# A nanobody on the helices and loops of acyl carrier protein

The surface covered by this nanobody lay across helices and adjoining loops of an acyl carrier protein from Enterobacterales. It combined leucine and aromatic side chains with acidic groups and stretches of exposed backbone.

Target sequence: MAIDENEILAYITENYSDRKKPASKDWTFREHFYFVPEELEEMLLDLFTRYHIKYDNFNIDDYFMPEFAWWQFKLRKEWRDRKFKPLTVDMIIESARAGRWLYD

Starting nanobody sequence: QVQLQESGGGLVQAGGSLRLSCTTSGFTFSFGVLSWFRQAPGEEREFVGAIRPFSGSTDYADSVKGRFTISRDNAKNTFYLQMNSLKTEDTAVYYCAKSRRRDLVRSAEDYDYWGQGTQVTVSS

Residues are numbered sequentially along each chain, not by an antibody convention. All structures and binding outcomes here were computed predictions, and none was measured experimentally.

At the start, the binder's first two recognition loops, CDR1 and CDR2, lay against the target's helical stretch from P37 to F48 and the segment from Y55 to E67. CDR3 reached target L45, while the framework met target D61, P66, W71 and Q72. Each variant was made from the best design so far, called the parent, and compared with it.

## CDR1 and the target loop around Y55

The first change was T28N, at a threonine that rested against target Y55 and hydrogen-bonded to D56. The predicted effect was positive, and the variant became the parent. Asparagine stayed against the ring and formed hydrogen bonds to the target backbone at Y55, D56 and F58. Its amide can both donate and accept such bonds, which probably suited this exposed loop. Nearby, binder S30 gained contact with target I60 and binder F31 with target L44, although the framework lost its packing against target W71 and Q72.

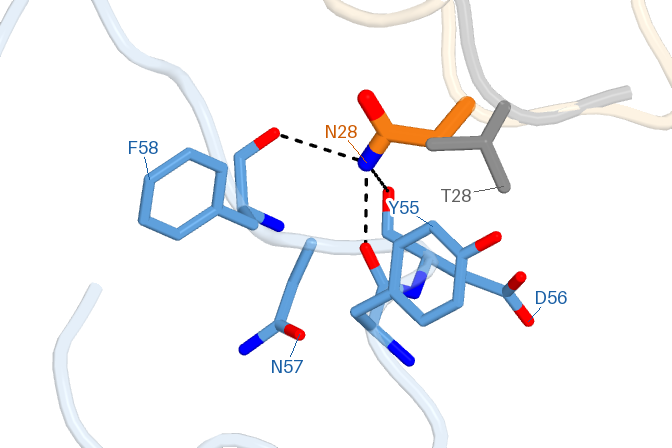
T28N is shown with the old side chain in gray, the new one in orange, and target Y55, D56, N57 and F58 in blue. Only one of the repeated predictions is pictured each time, with dashes for its possible hydrogen bonds; a bond that most other predictions lack is treated as absent in the text.

F31H replaced a phenyl ring that sat among target E41, L44, L45, F48, Y55 and F58. This variant came out far behind in the prediction, with no reliable placement on the target. Histidine is smaller and more polar than phenylalanine, and was probably a poor match for such largely nonpolar surroundings.

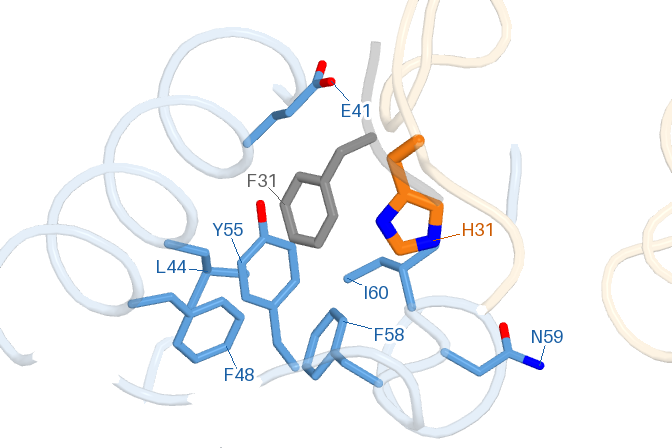
F31H is overlaid on the parent's pose among target residues including L44, F48, Y55 and F58.

N28T/S30R/R101D altered two CDR1 positions and one in CDR3. Binder N28 had held the target loop's backbone, S30 had touched target I60 and bonded to its backbone, and R101 had no lasting partner. The combination underperformed badly in silico, and its binding geometry was uncertain. Losing the amide or crowding target I60 with arginine could have contributed, but the effects could not be separated.

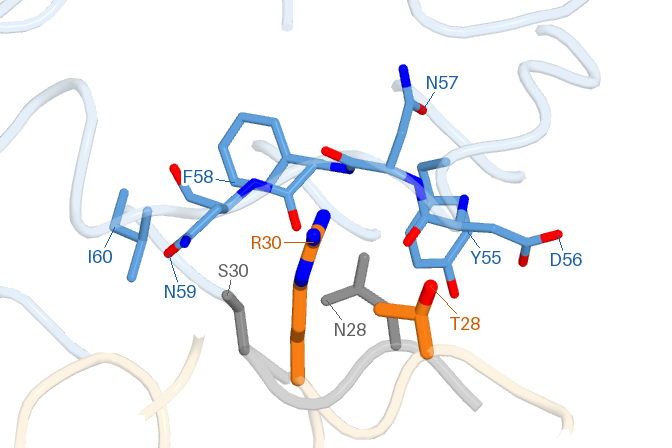
S30R and N28T are laid onto the parent's pose beside target residues Y55 through I60.

V33I added a methyl group to a CDR1 residue that made no persistent contact with the target. The predicted effect was essentially neutral, and valine was kept. Isoleucine likewise found no partner, which may explain the indifference. A new contact between binder R102 and target E42 brought no evident advantage.

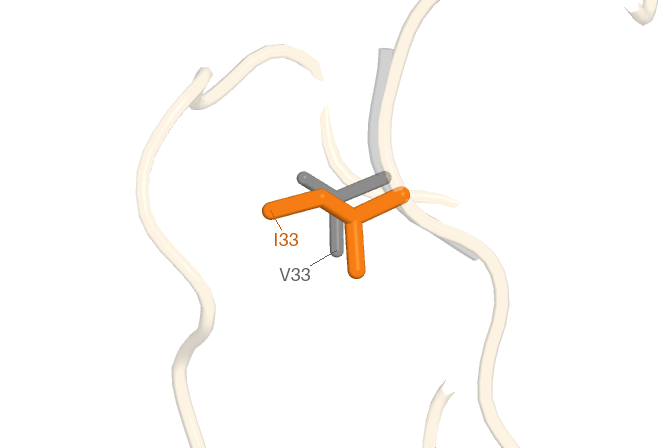
V33I is shown with no target residue near enough to be drawn.

## CDR1 with its neighboring loops

In N28T/S30K/S55G, changes at the two CDR1 residues that bonded to the target backbone were joined by one in CDR2. There, binder S55 had lain against target P37 and shared a main-chain hydrogen bond with E67. The prediction put this variant far behind the parent and yielded no dependable complex. Weaker bonding by CDR1 and greater flexibility in CDR2 were both plausible causes, though neither was isolated.

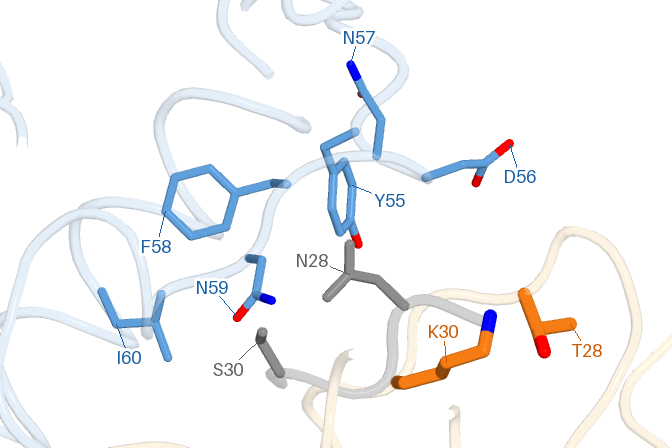
N28T and S30K are superimposed on the parent's pose along target residues Y55 through I60.

S30Y/F31Q/F54L changed the serine beside target I60 and both interface phenylalanines. Binder F31 had occupied the patch around target F48, while binder F54 had contacted target L40, E41, L44 and I60. The predicted effect was strongly negative, and no contacts could be assigned with confidence. Replacing both rings probably removed much of the nonpolar packing, though the new tyrosine may also have interfered.

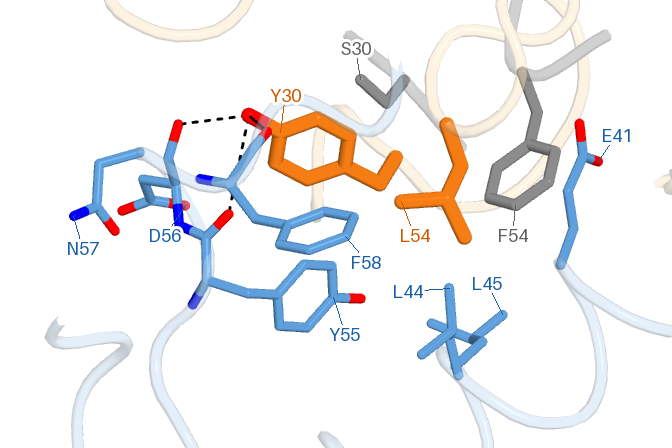
F54L and S30Y appear with target E41, L44, L45 and Y55 through F58.

N28T/R101G/D103K combined replacement of the backbone-binding asparagine with changes at two CDR3 residues that had no stable target contacts. It underperformed in silico. Threonine returned to its original contacts with target Y55 and D56, binder S30 lost its hold on target I60, and neither new CDR3 residue engaged the target. This resembled a reversal of the earlier gain, although an indirect effect of CDR3 remained possible.

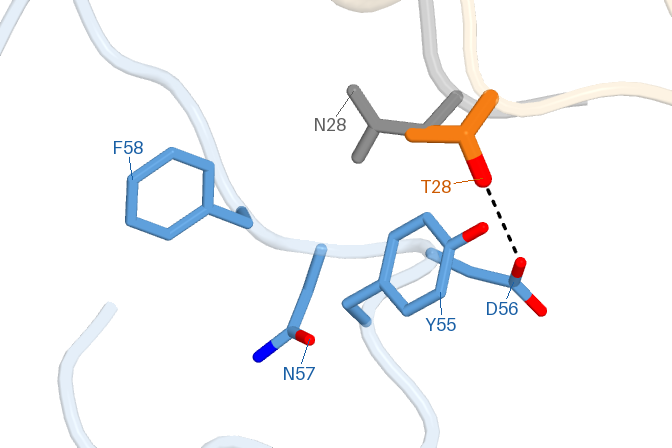
N28T is shown beside target Y55, D56, N57 and F58.

N28W placed an indole where the binder's asparagine had touched target Y55 and bonded to the loop backbone. The variant came out far behind in the prediction and had no well-defined position on the target. Tryptophan could not reproduce the amide's bonding pattern, and it was probably too bulky for a site that had accommodated threonine and asparagine.

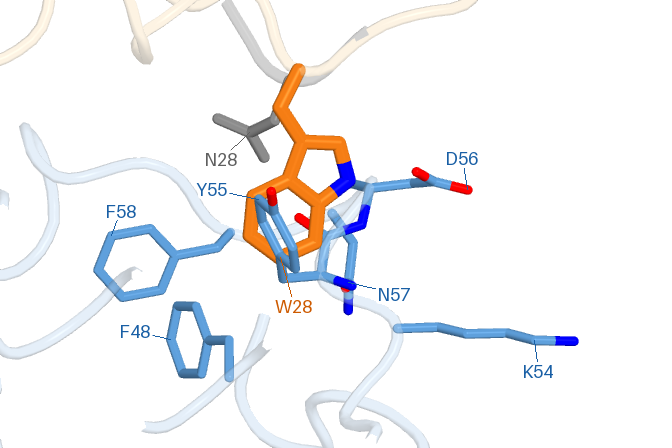
N28W is overlaid on the parent's pose near target F48 and K54 through F58.

## The CDR2 tip and CDR3

S55N enlarged the CDR2 residue that touched target P37 and paired its backbone with that of E67. The predicted effect was negative. Asparagine preserved both interactions and even added packing and another hydrogen bond to target E67. The contacts therefore did not explain the result, a reminder that extra interactions need not improve a design.

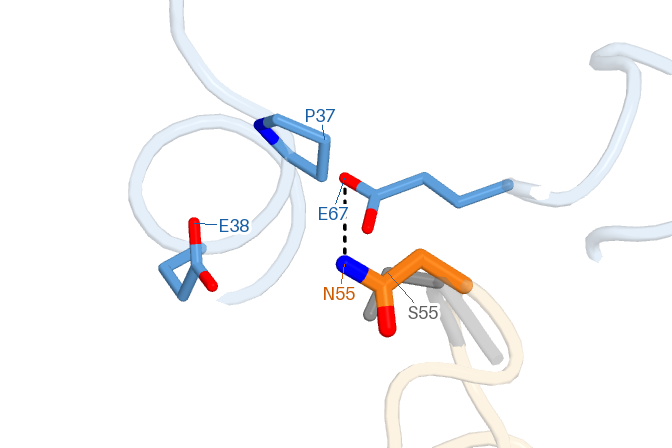
S55N appears next to target P37, E38 and E67.

F54Y added a hydroxyl to the CDR2 ring lying against target L40, E41, L44 and I60. In silico, the variant underperformed by a wide margin, leaving no trustworthy arrangement of the two proteins. A buried hydroxyl needs both room and a hydrogen-bond partner, and this mostly hydrocarbon site may have offered neither.

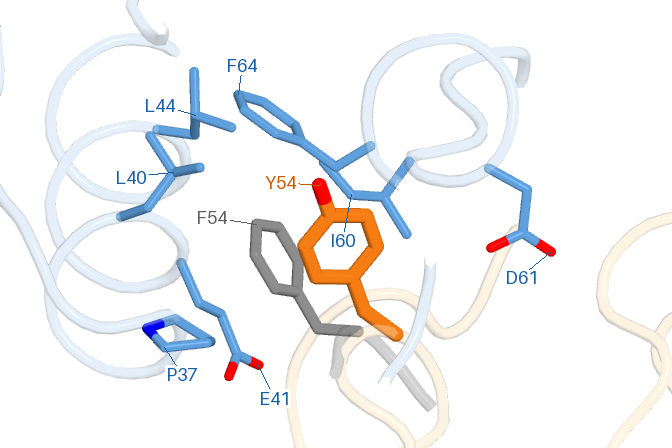
F54Y is laid onto the parent's pose among target residues including L40, E41, L44 and I60.

N28T/R101S/D103P again exchanged the asparagine at the target loop, this time with serine and proline at the two noncontacting CDR3 positions. It fell far behind the parent in the prediction, and its placement was unresolved. Because N28T/R101G/D103K had suffered less with the same threonine, the CDR3 residues probably mattered indirectly, perhaps through proline's restriction of loop shape.

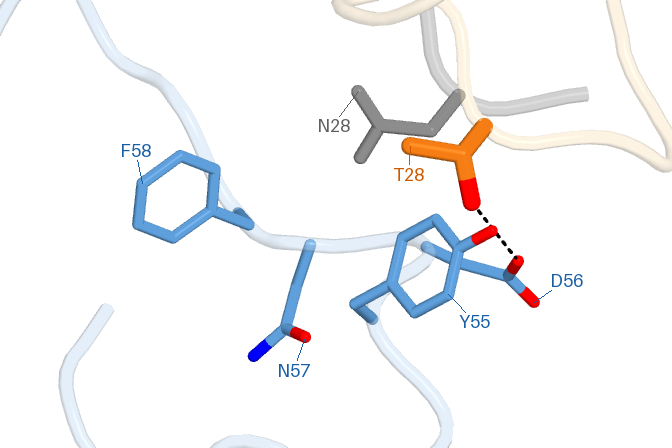
N28T is drawn with the target segment from Y55 to F58.

## Around target P37, E41 and E67

S30L/R52K/S55L replaced the binder serine beside target I60 and the one beside target P37 and E67. It also changed binder R52, which in the parent leaned on target E38 and formed a salt bridge with E41. The variant came out ahead in the prediction, and all three changes joined T28N in the new parent.

Binder L30 now lay against target F58, and K52 kept the salt bridge. Binder L55 touched target P37 and I60 while retaining the main-chain bond to E67. Binder N28 traded its bonds to the target backbone for a hydrogen bond to Y55, and framework Y60 and T69 engaged target W71. The leucines plausibly covered nonpolar surface better than the serines had, but no single change could be credited.

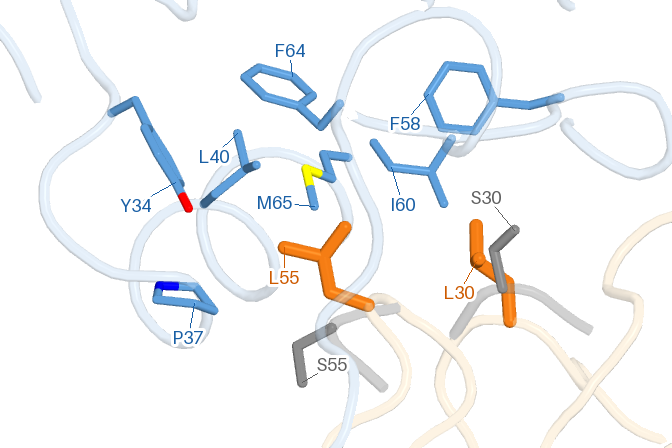
S55L and S30L are shown with target residues including P37, L40, F58 and I60.

S57N changed a CDR2 serine that only grazed target E67. This variant outperformed the parent in silico and took its place. Asparagine settled against target E67 with no new hydrogen bond evident, so its longer reach probably just improved the fit.

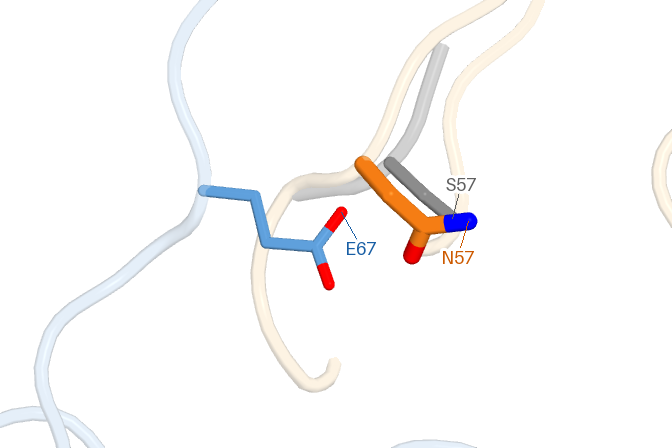
The binder's S57N change is shown beside target E67.

K52E/G56K/N57R redistributed charge across CDR2. Binder K52 had paired with target E41, while G56 had brushed target E67 and binder N57 had rested against it. The predicted effect was strongly negative, with no credible bound structure. Glutamate at position 52 would be expected to repel target E41, though either of the other changes could also have disrupted the loop.

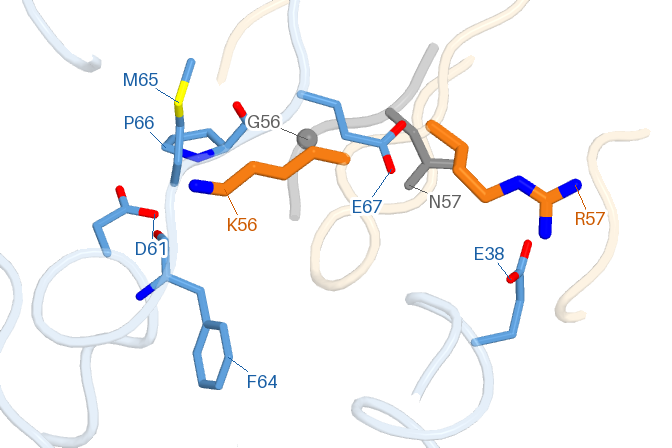
G56K and N57R are overlaid on the parent's pose near target E38, D61 and F64 through E67.

F54G removed the binder side chain that contacted target L40, E41, L44 and I60. The variant underperformed severely in silico and could not be placed reliably. Glycine probably left the nonpolar site unfilled and loosened CDR2. Together with F54Y, this suggested a site closely matched to an unsubstituted phenyl ring.

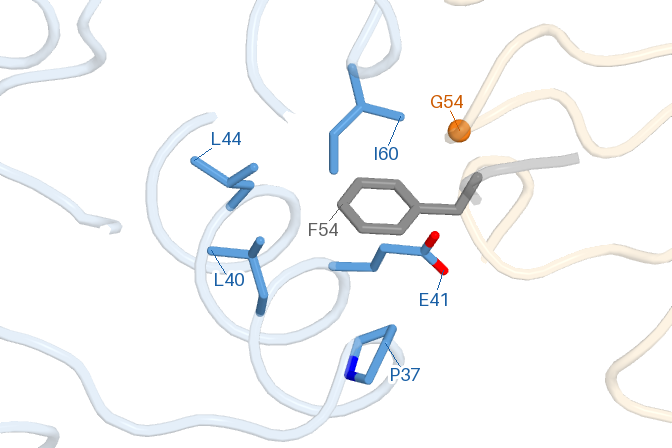
F54G appears among target P37, L40, E41, L44 and I60.

G56K was then made alone, at the CDR2 glycine that lay just within reach of target E67. It came out far behind in the prediction, without a settled binding mode. The lysine was thus enough to cause a large setback despite the nearby acid. The turn may have needed glycine's small size or its unusual backbone freedom.

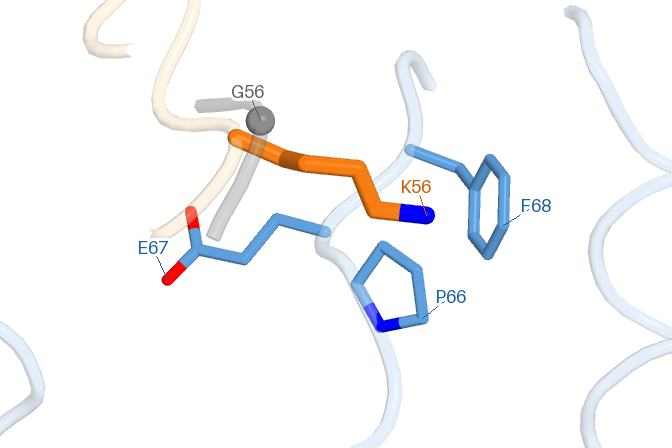
G56K is superimposed on the parent's pose beside target P66, E67 and F68.

N28T/L55S/S99A made a change in each recognition loop. In the parent, N28 hydrogen-bonded to target Y55, L55 met target P37 and the E67 backbone, and S99 had no regular partner. The predicted effect was large and negative, and the interface could not be defined. The two reversions may have weakened contacts in CDR1 and CDR2 together, but a structural role for binder S99 could not be excluded.

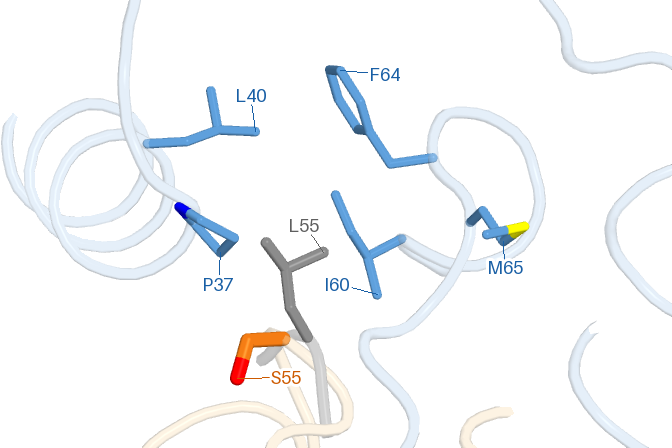
L55S is drawn with target P37, L40, I60, F64 and M65.

## The interface as a whole

The best design overall carried T28N/S30L/R52K/S55L/S57N and came out far ahead of the starting nanobody in the prediction, with a confidently modelled interface.

Final nanobody sequence: QVQLQESGGGLVQAGGSLRLSCTTSGFNFLFGVLSWFRQAPGEEREFVGAIKPFLGNTDYADSVKGRFTISRDNAKNTFYLQMNSLKTEDTAVYYCAKSRRRDLVRSAEDYDYWGQGTQVTVSS

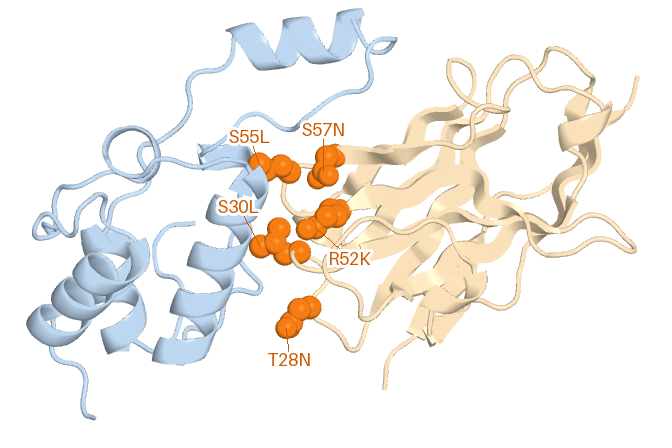
The final complex is shown with the target in pale blue, the binder in pale orange, and side chains that differ from the start as orange spheres.

The predictions favored an interface built on two binder phenylalanines: F31 against target L45, F48 and Y55, and F54 against target L40, L44 and I60. Around them, they favored asparagine at binder position 28 for hydrogen bonding to the target loop, and at position 57 for packing against target E67. Leucines at binder positions 30 and 55 were favored as a set with lysine at 52.

Positive charge suited places where it met a target acid directly. In the final model, binder K52 paired with target E41, R102 with target E41 and E42, and R72 with target D61. Framework Y60, K65 and T69 completed the interface at target W71 and Q72.

The predictions disfavored more polar rings at binder positions 31 and 54, loss of the ring at 54, tryptophan at 28, asparagine at 55 and lysine in place of G56. Basic residues at 30, an acid at 52 and proline at 103 were also suspect, although each appeared only alongside other changes.